User: How can an antibody grip a site where greasy side chains lie among acidic and basic ones that are costly to bury unpaired? The target is a DUF559 domain-containing protein from Pseudomonadota.

Target: MSTHEKLLTADNPILRQRAKAMRQEMSEAEAKLWQHLRAGRLNGYKFRRQQPMGNYIVDFMCVTPKLIVEADGGQHAEQAGYDHARTAYLNSLSFTVLRFWDHEILQQTNDVLTEILRVLQELEKQAAQAD

Starting Fv: VH: QVQLQQSDAELVKPGASVKISCKASGYDLTSRSMHWVKQKPEQGLEWIGYIFLLTGSTKYNEKFKGKATLTADKSSSTAYMQLNSLTSEDSAVYFCKMSPMGYWGQGTTLTVSS VL: DIVMTQSQKFMSTSLGNRVSVTCKASQNIGNALAWFQQKPGQSPKTLIYSASSRFSGVPDRFTGSGSGTDFTLTINNVQSEDLAEYFCQQHYQYPYTFGGGTKLEIK

A model of the two together, with the target as the first chain:
Amino acid sequence: MSTHEKLLTADNPILRQRAKAMRQEMSEAEAKLWQHLRAGRLNGYKFRRQQPMGNYIVDFMCVTPKLIVEADGGQHAEQAGYDHARTAYLNSLSFTVLRFWDHEILQQTNDVLTEILRVLQELEKQAAQAD
Amino acid sequence: QVQLQQSDAELVKPGASVKISCKASGYDLTSRSMHWVKQKPEQGLEWIGYIFLLTGSTKYNEKFKGKATLTADKSSSTAYMQLNSLTSEDSAVYFCKMSPMGYWGQGTTLTVSS
Amino acid sequence: DIVMTQSQKFMSTSLGNRVSVTCKASQNIGNALAWFQQKPGQSPKTLIYSASSRFSGVPDRFTGSGSGTDFTLTINNVQSEDLAEYFCQQHYQYPYTFGGGTKLEIK
């Protein structure tokens, strides 16, 4: 966890406690995706789950490069406006956001992982060129 | 308010190509995939494929490989479907939609007539 | 490809009645099924996803049930605005496929 990520989460003890509780309770799709992301299993990239970011708790976060991955269940399908504001906030912190439906994660897992990996690699390429 | 706004109806001759657009408002299209569906009277609905706007990644129904090409312009939150080598069998209403749990565009009617 | 079968192409009912629209998958698809409503001249609207979850703005008189291969959309207390065609769609594996539709008429 980078120093920047720790400062964002450490400044709100209520969110830290909620994130800790949520890390102990996962949906089926979240659990399936986490099994592929944890411990650097996706090409060595480090992910954290249920991380506080401002007024939001994000599903999966990679800090280097800055990528957030969200699993959207049925209750999230109607929240496109909320998702827009959430994405704008996370983008203001230099994070790219990817969203996948729970059924995509559960039934097309390899396609989801391929897309996440492509974005991670493109973000690294862009960062190397930004000097 | 989430809205998917598609381009206007097209009347074209056999052999031509068309490009149908689908513009999203009220949400960030770059973070999600956009799907395309064909509807013909009496033949029902067929899934064409999807495009993931951020990377341009696509998946196609085998029936539409070579017929349809999906592209996107993330700066304008717009997805596109180009249909090539049109025949009367391509006459249909075409929809963009978010994945099965999402909103549908209003549809774009394509008529291919000699 | 997974074949989705809606064996009833047409159904008739009266206002206030309960009707059930069925959909059968050619293989086990878990709960990966959606239901759509299409009124004449309009685009489809999502009613149900993941077999039983209602989409935003859908009245609670629409319920989805089933898993595996057999799925049902139930409309309780049928209203005049329910005159439409109803389609199921599997989202279990590519290519995604639709049922042939069931047209509901109200006497």

Expert: It has to cover the nonpolar patches while offering partners to the polar groups. All structures and outcomes here are computed, with binding changes reflecting how a structure predictor rates each interface. Numbering is sequential along each chain, and antibody residues are marked heavy or light.

User: What does heavy T55K+M101I with light S56Y do?

Expert: The design ranks far worse. In the parent sequence, heavy T55 hydrogen-bonds to target E115, heavy M101 rests against target W101 and H103, and light S56 hydrogen-bonds to target E78. The edited antibody cannot be placed reliably, so its contacts are unknown, and no single edit can be blamed.

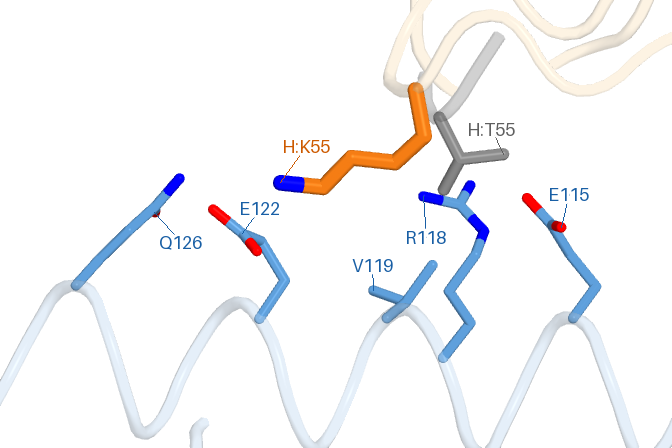
Heavy T55K near target E115 and R118, with the old side chain gray, the new one orange and target residues blue. In every panel, a dashed line is a polar contact in that particular model; only those that persist from model to model count as bonds in the text.

User: And heavy F52P+L54V?

Expert: This pair is predicted to be very harmful. Heavy F52 originally lies against target L98, F100 and E115, and heavy L54 against target V119. No dependable complex emerges. Smaller side chains may uncover this largely nonpolar patch, and proline could distort the loop.

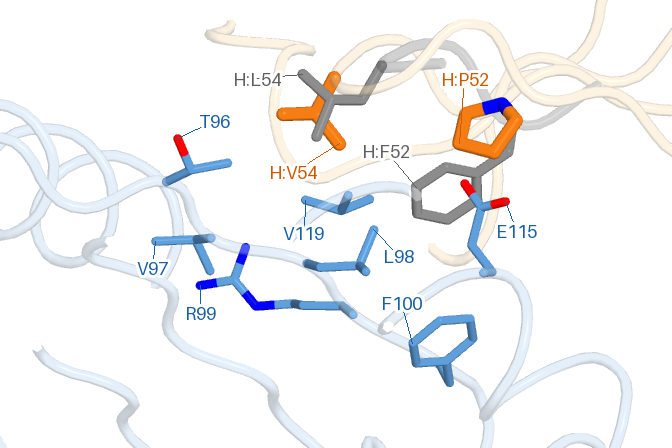
Heavy F52P+L54V beside target L98, F100 and V119.

User: What about heavy F52W+T55S?

Expert: It ranks better and becomes the parent sequence. Heavy W52 meets the same target residues as phenylalanine, perhaps covering them more fully. Heavy S55 keeps the hydrogen bond to target E115 and leans on target R118. Packing around target W101 also shifts, and the edits' contributions cannot be separated.

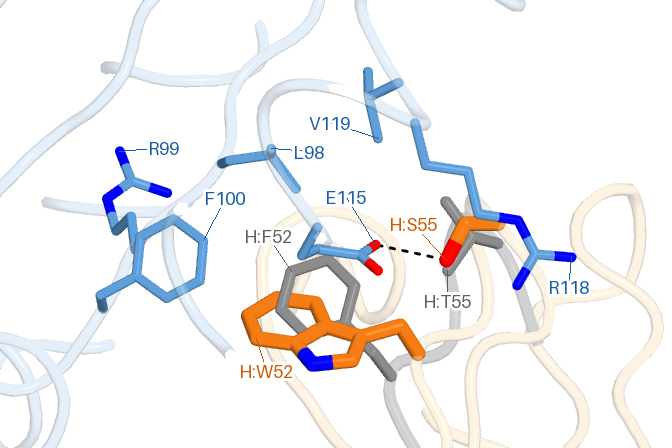
Heavy F52W+T55S with target L98, F100, E115 and R118.

User: How does heavy Y103S with light Y94F fare?

Expert: It underperforms in silico. Heavy Y103 grazes target E78 and A80, whereas serine makes no lasting contact. Light 94 still touches target Q108 without its hydroxyl. Elsewhere, packing is gained at target H84 and E104 but lost at V97 and Q107, leaving the cause unclear.

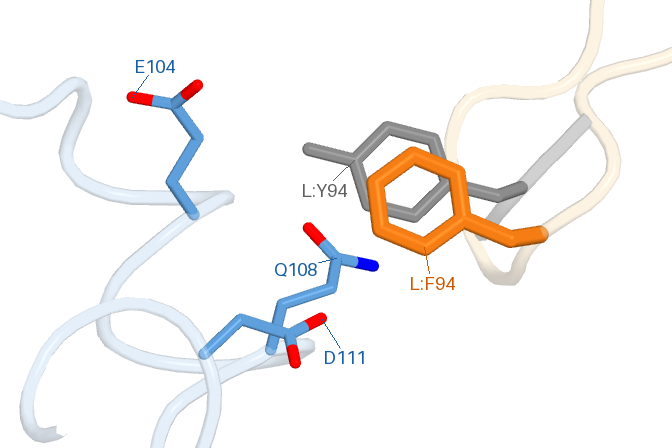
Light Y94F near target E104, Q108 and D111.

User: What happens with heavy G102D alone?

Expert: The edit is predicted to be helpful and is carried forward. Neither residue makes steady contact with the target from this CDR-H3 position. However, heavy S31 and P100 gain packing against target R99, and heavy Y27 against target H84. Replacing flexible glycine may act indirectly by settling the loop.

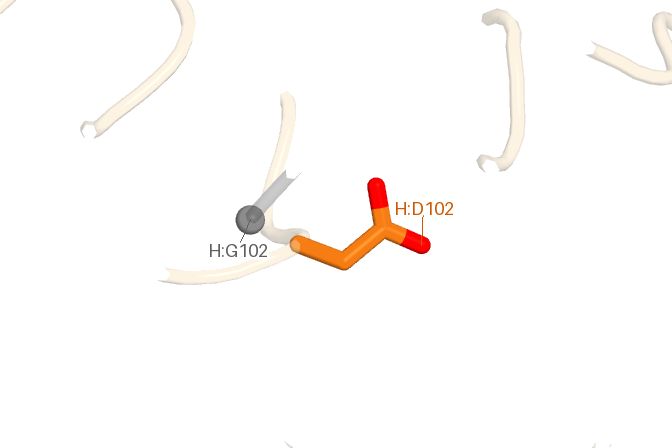
Heavy G102D, with no target residue close enough to draw.

User: And heavy R32H+L54F?

Expert: It ranks about the same, so the parent sequence stays. Heavy H32 still touches target R99, without arginine's like charge. Heavy F54 reaches target T96 and L123 as well as V119. Lost hydrogen bonds from the light chain to target E78 and H103 may offset these gains.

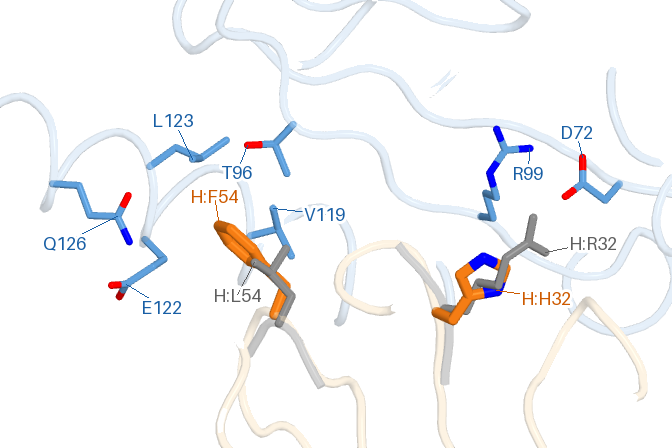
Heavy R32H+L54F with target T96, R99, V119 and L123.

User: What about heavy Y27G+T30V with light F55I?

Expert: These edits are predicted to be harmless, but bring no gain and are not kept. Heavy G27 gives up tyrosine's packing against target A80 and only brushes H84. Heavy 30 has no steady contact either way, and light I55 loosens the contact with target W101. A new hydrogen bond from heavy D28 to target T87 may compensate.

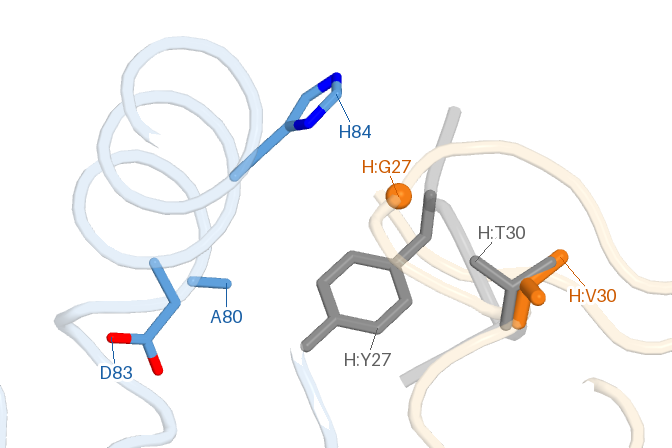
Heavy Y27G+T30V near target A80, D83 and H84.

User: How does heavy W52N with light S50H+S56R do?

Expert: By the model, it is much less likely to bind. In the parent sequence, heavy W52 covers target L98 and F100, light S50 skims target H103, and light S56 hydrogen-bonds to target E78. The new arrangement is uncertain. Losing the large ring is a plausible cause, though not an isolated one.

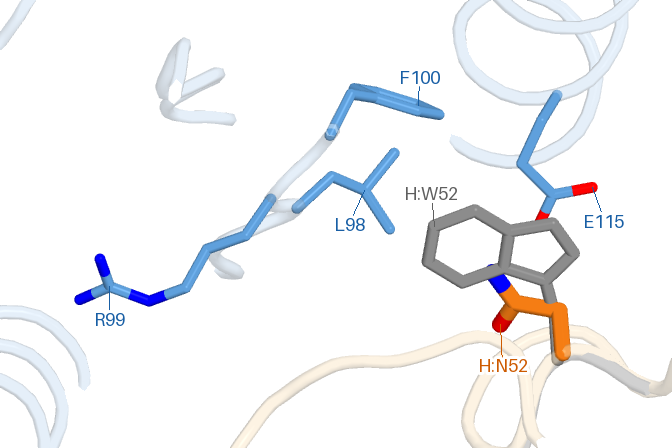
Heavy W52N, laid onto the earlier design's pose, beside target L98, F100 and E115.

User: What does heavy S33R do?

Expert: It ranks far lower. Serine has no stable target contact here, while arginine forms a salt bridge with target E104. Meanwhile, the light chain loses contacts with target Q75, Q107 and Q108. The long side chain may unseat the antibody, costing more than the charge pair returns.

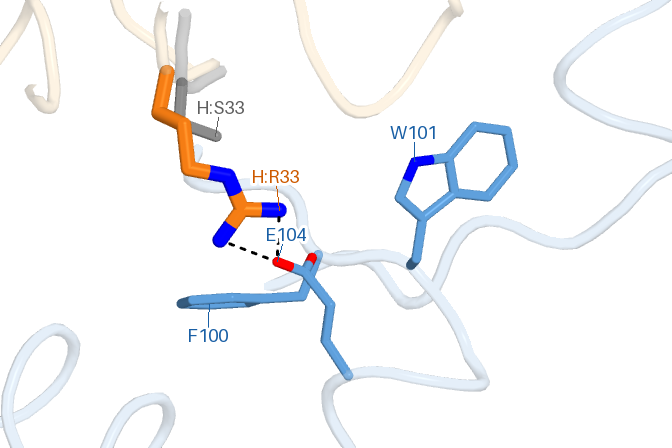
Heavy S33R with target F100, W101 and E104.

User: And light H91S?

Expert: This design ranks worse. Light S91 still touches and hydrogen-bonds to target H103, but the backbone hydrogen bond to target Q108 disappears, as do light S56's contacts with target Q75 and E78. The histidine ring may help position the light chain.

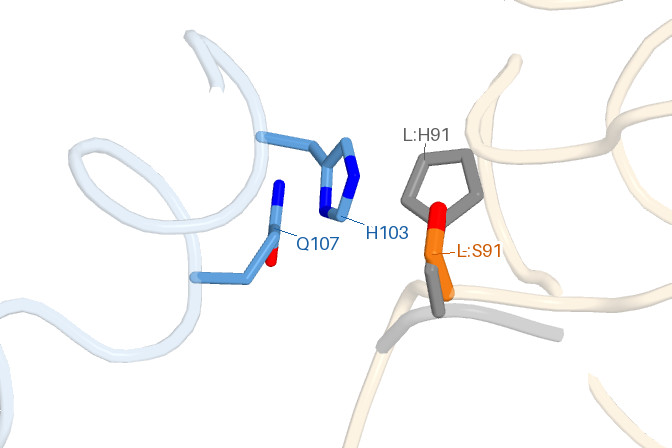
Light H91S beside target H103 and Q107.

User: What about heavy R32E+L54I?

Expert: The ranking is essentially unchanged, and the parent sequence stands. Heavy E32 turns a like-charge approach to target R99 into a salt bridge, while heavy I54 shifts from target V119 to T96. Other losses, including heavy S99's hydrogen bond to target W101, may cancel any benefit.

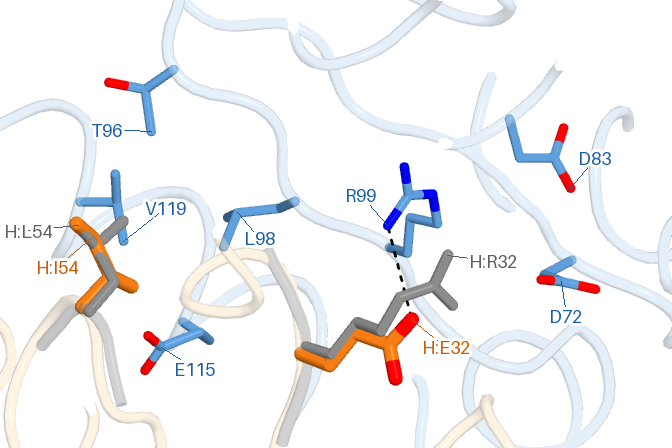
Heavy R32E+L54I near target T96, R99 and V119.

User: How does heavy R32K+S33N with light S56Q fare?

Expert: It underperforms badly in silico. Heavy K32 keeps a positive charge near target R99, and heavy N33 gains a hydrogen bond to target E104. Light Q56 hydrogen-bonds to the backbone of target A77 instead of to E78. These contacts do not explain so large a drop.

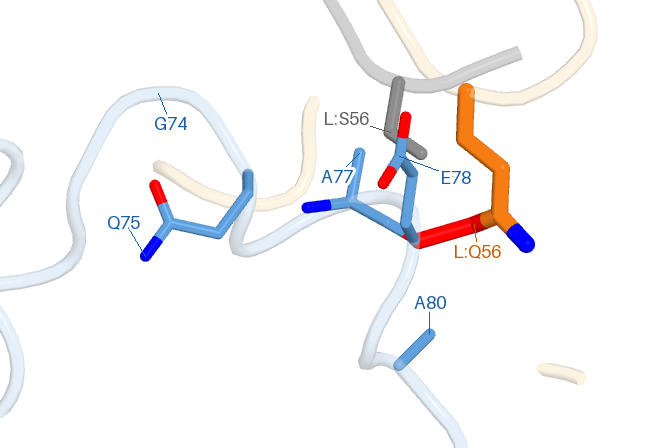
Light S56Q with target Q75, A77 and E78.

User: What happens with heavy R32H+L54F and light F55L?

Expert: This design ranks higher and becomes the parent sequence. Heavy H32 only grazes target R99, and heavy F54 again spans target T96, V119 and L123. Light L55 retains contact with target W101, while light Y49 gains packing against target W101 and H103. Since the heavy pair alone changes little, light F55L makes the difference in this setting, perhaps by giving light Y49 room.

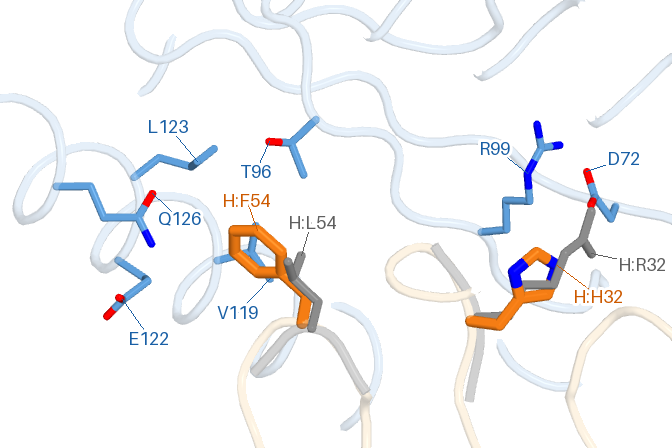
Heavy R32H+L54F beside target T96, R99, V119 and L123.

User: And heavy S55E with light Y49K?

Expert: The combination is predicted to be severely harmful. It replaces the serine bonded to target E115 and the framework tyrosine that contacts target G73, W101 and H103. No trustworthy placement results. Repulsion from target E115 and loss of aromatic packing are both possible causes.

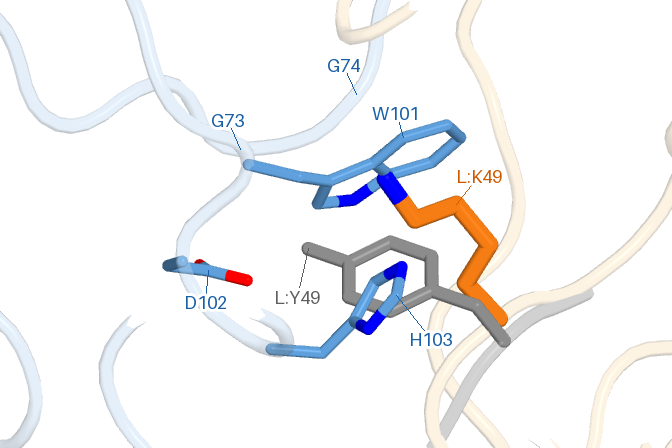
Light Y49K near target G73, W101 and H103.

User: What about heavy P100M with light L55Y?

Expert: It ranks much worse. Heavy M100 touches target D72, R99, F100 and W101, just as proline does, but light Y55 leaves target W101 for A77. Light Y49 also loses target H103, and heavy F54 loses target T96. A looser CDR-H3 or crowding by the new tyrosine could be responsible.

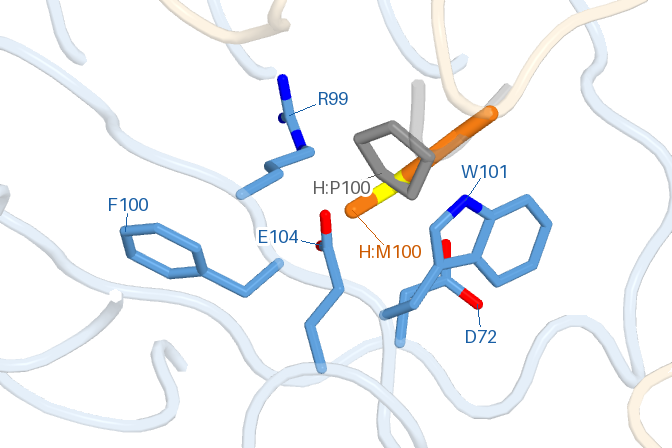
Heavy P100M with target D72, R99, F100 and W101.

User: Which design is best overall?

Expert: The one carrying heavy R32H+F52W+L54F+T55S+G102D and light F55L. It ranks far better than the start, with a confidently predicted interface.

Final Fv: VH: QVQLQQSDAELVKPGASVKISCKASGYDLTSHSMHWVKQKPEQGLEWIGYIWLFSGSTKYNEKFKGKATLTADKSSSTAYMQLNSLTSEDSAVYFCKMSPMDYWGQGTTLTVSS VL: DIVMTQSQKFMSTSLGNRVSVTCKASQNIGNALAWFQQKPGQSPKTLIYSASSRLSGVPDRFTGSGSGTDFTLTINNVQSEDLAEYFCQQHYQYPYTFGGGTKLEIK

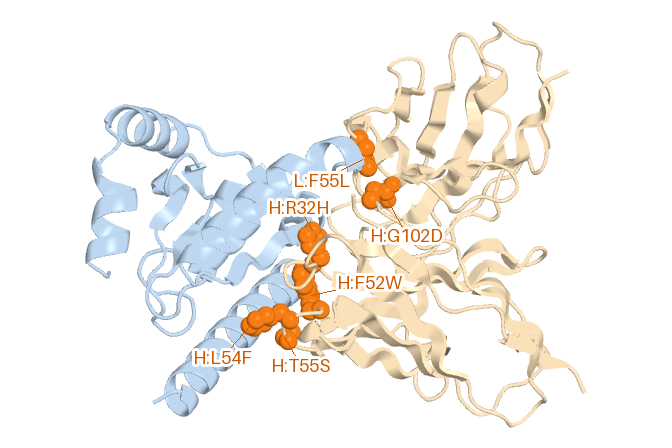
The final complex, with the target pale blue, the binder pale orange and side chains that differ from the start as orange spheres.

User: What does this target want from a binder?

Expert: The predictions favor nonpolar cover bordered by polar partners. Aromatic heavy W52 and F54 cover target L98, F100, V119 and L123. Beside them, the small hydroxyl side chains of heavy S55 and S57 bond to target E115, and heavy K59 pairs with target D111. Heavy P100, light Y49 and light L55 surround target W101, while light H91 and the CDR-L3 tyrosines hold the region of target H103 and Q108. Aspartate is preferred to glycine at heavy 102, apparently indirectly.

The predictions disfavor arginine at heavy 33, despite its salt bridge, and serine at light 91. More tentatively, because these edits come in combinations, they argue against charge at heavy 55, replacing heavy P100, and removing the aromatic rings at heavy 52 or light 49.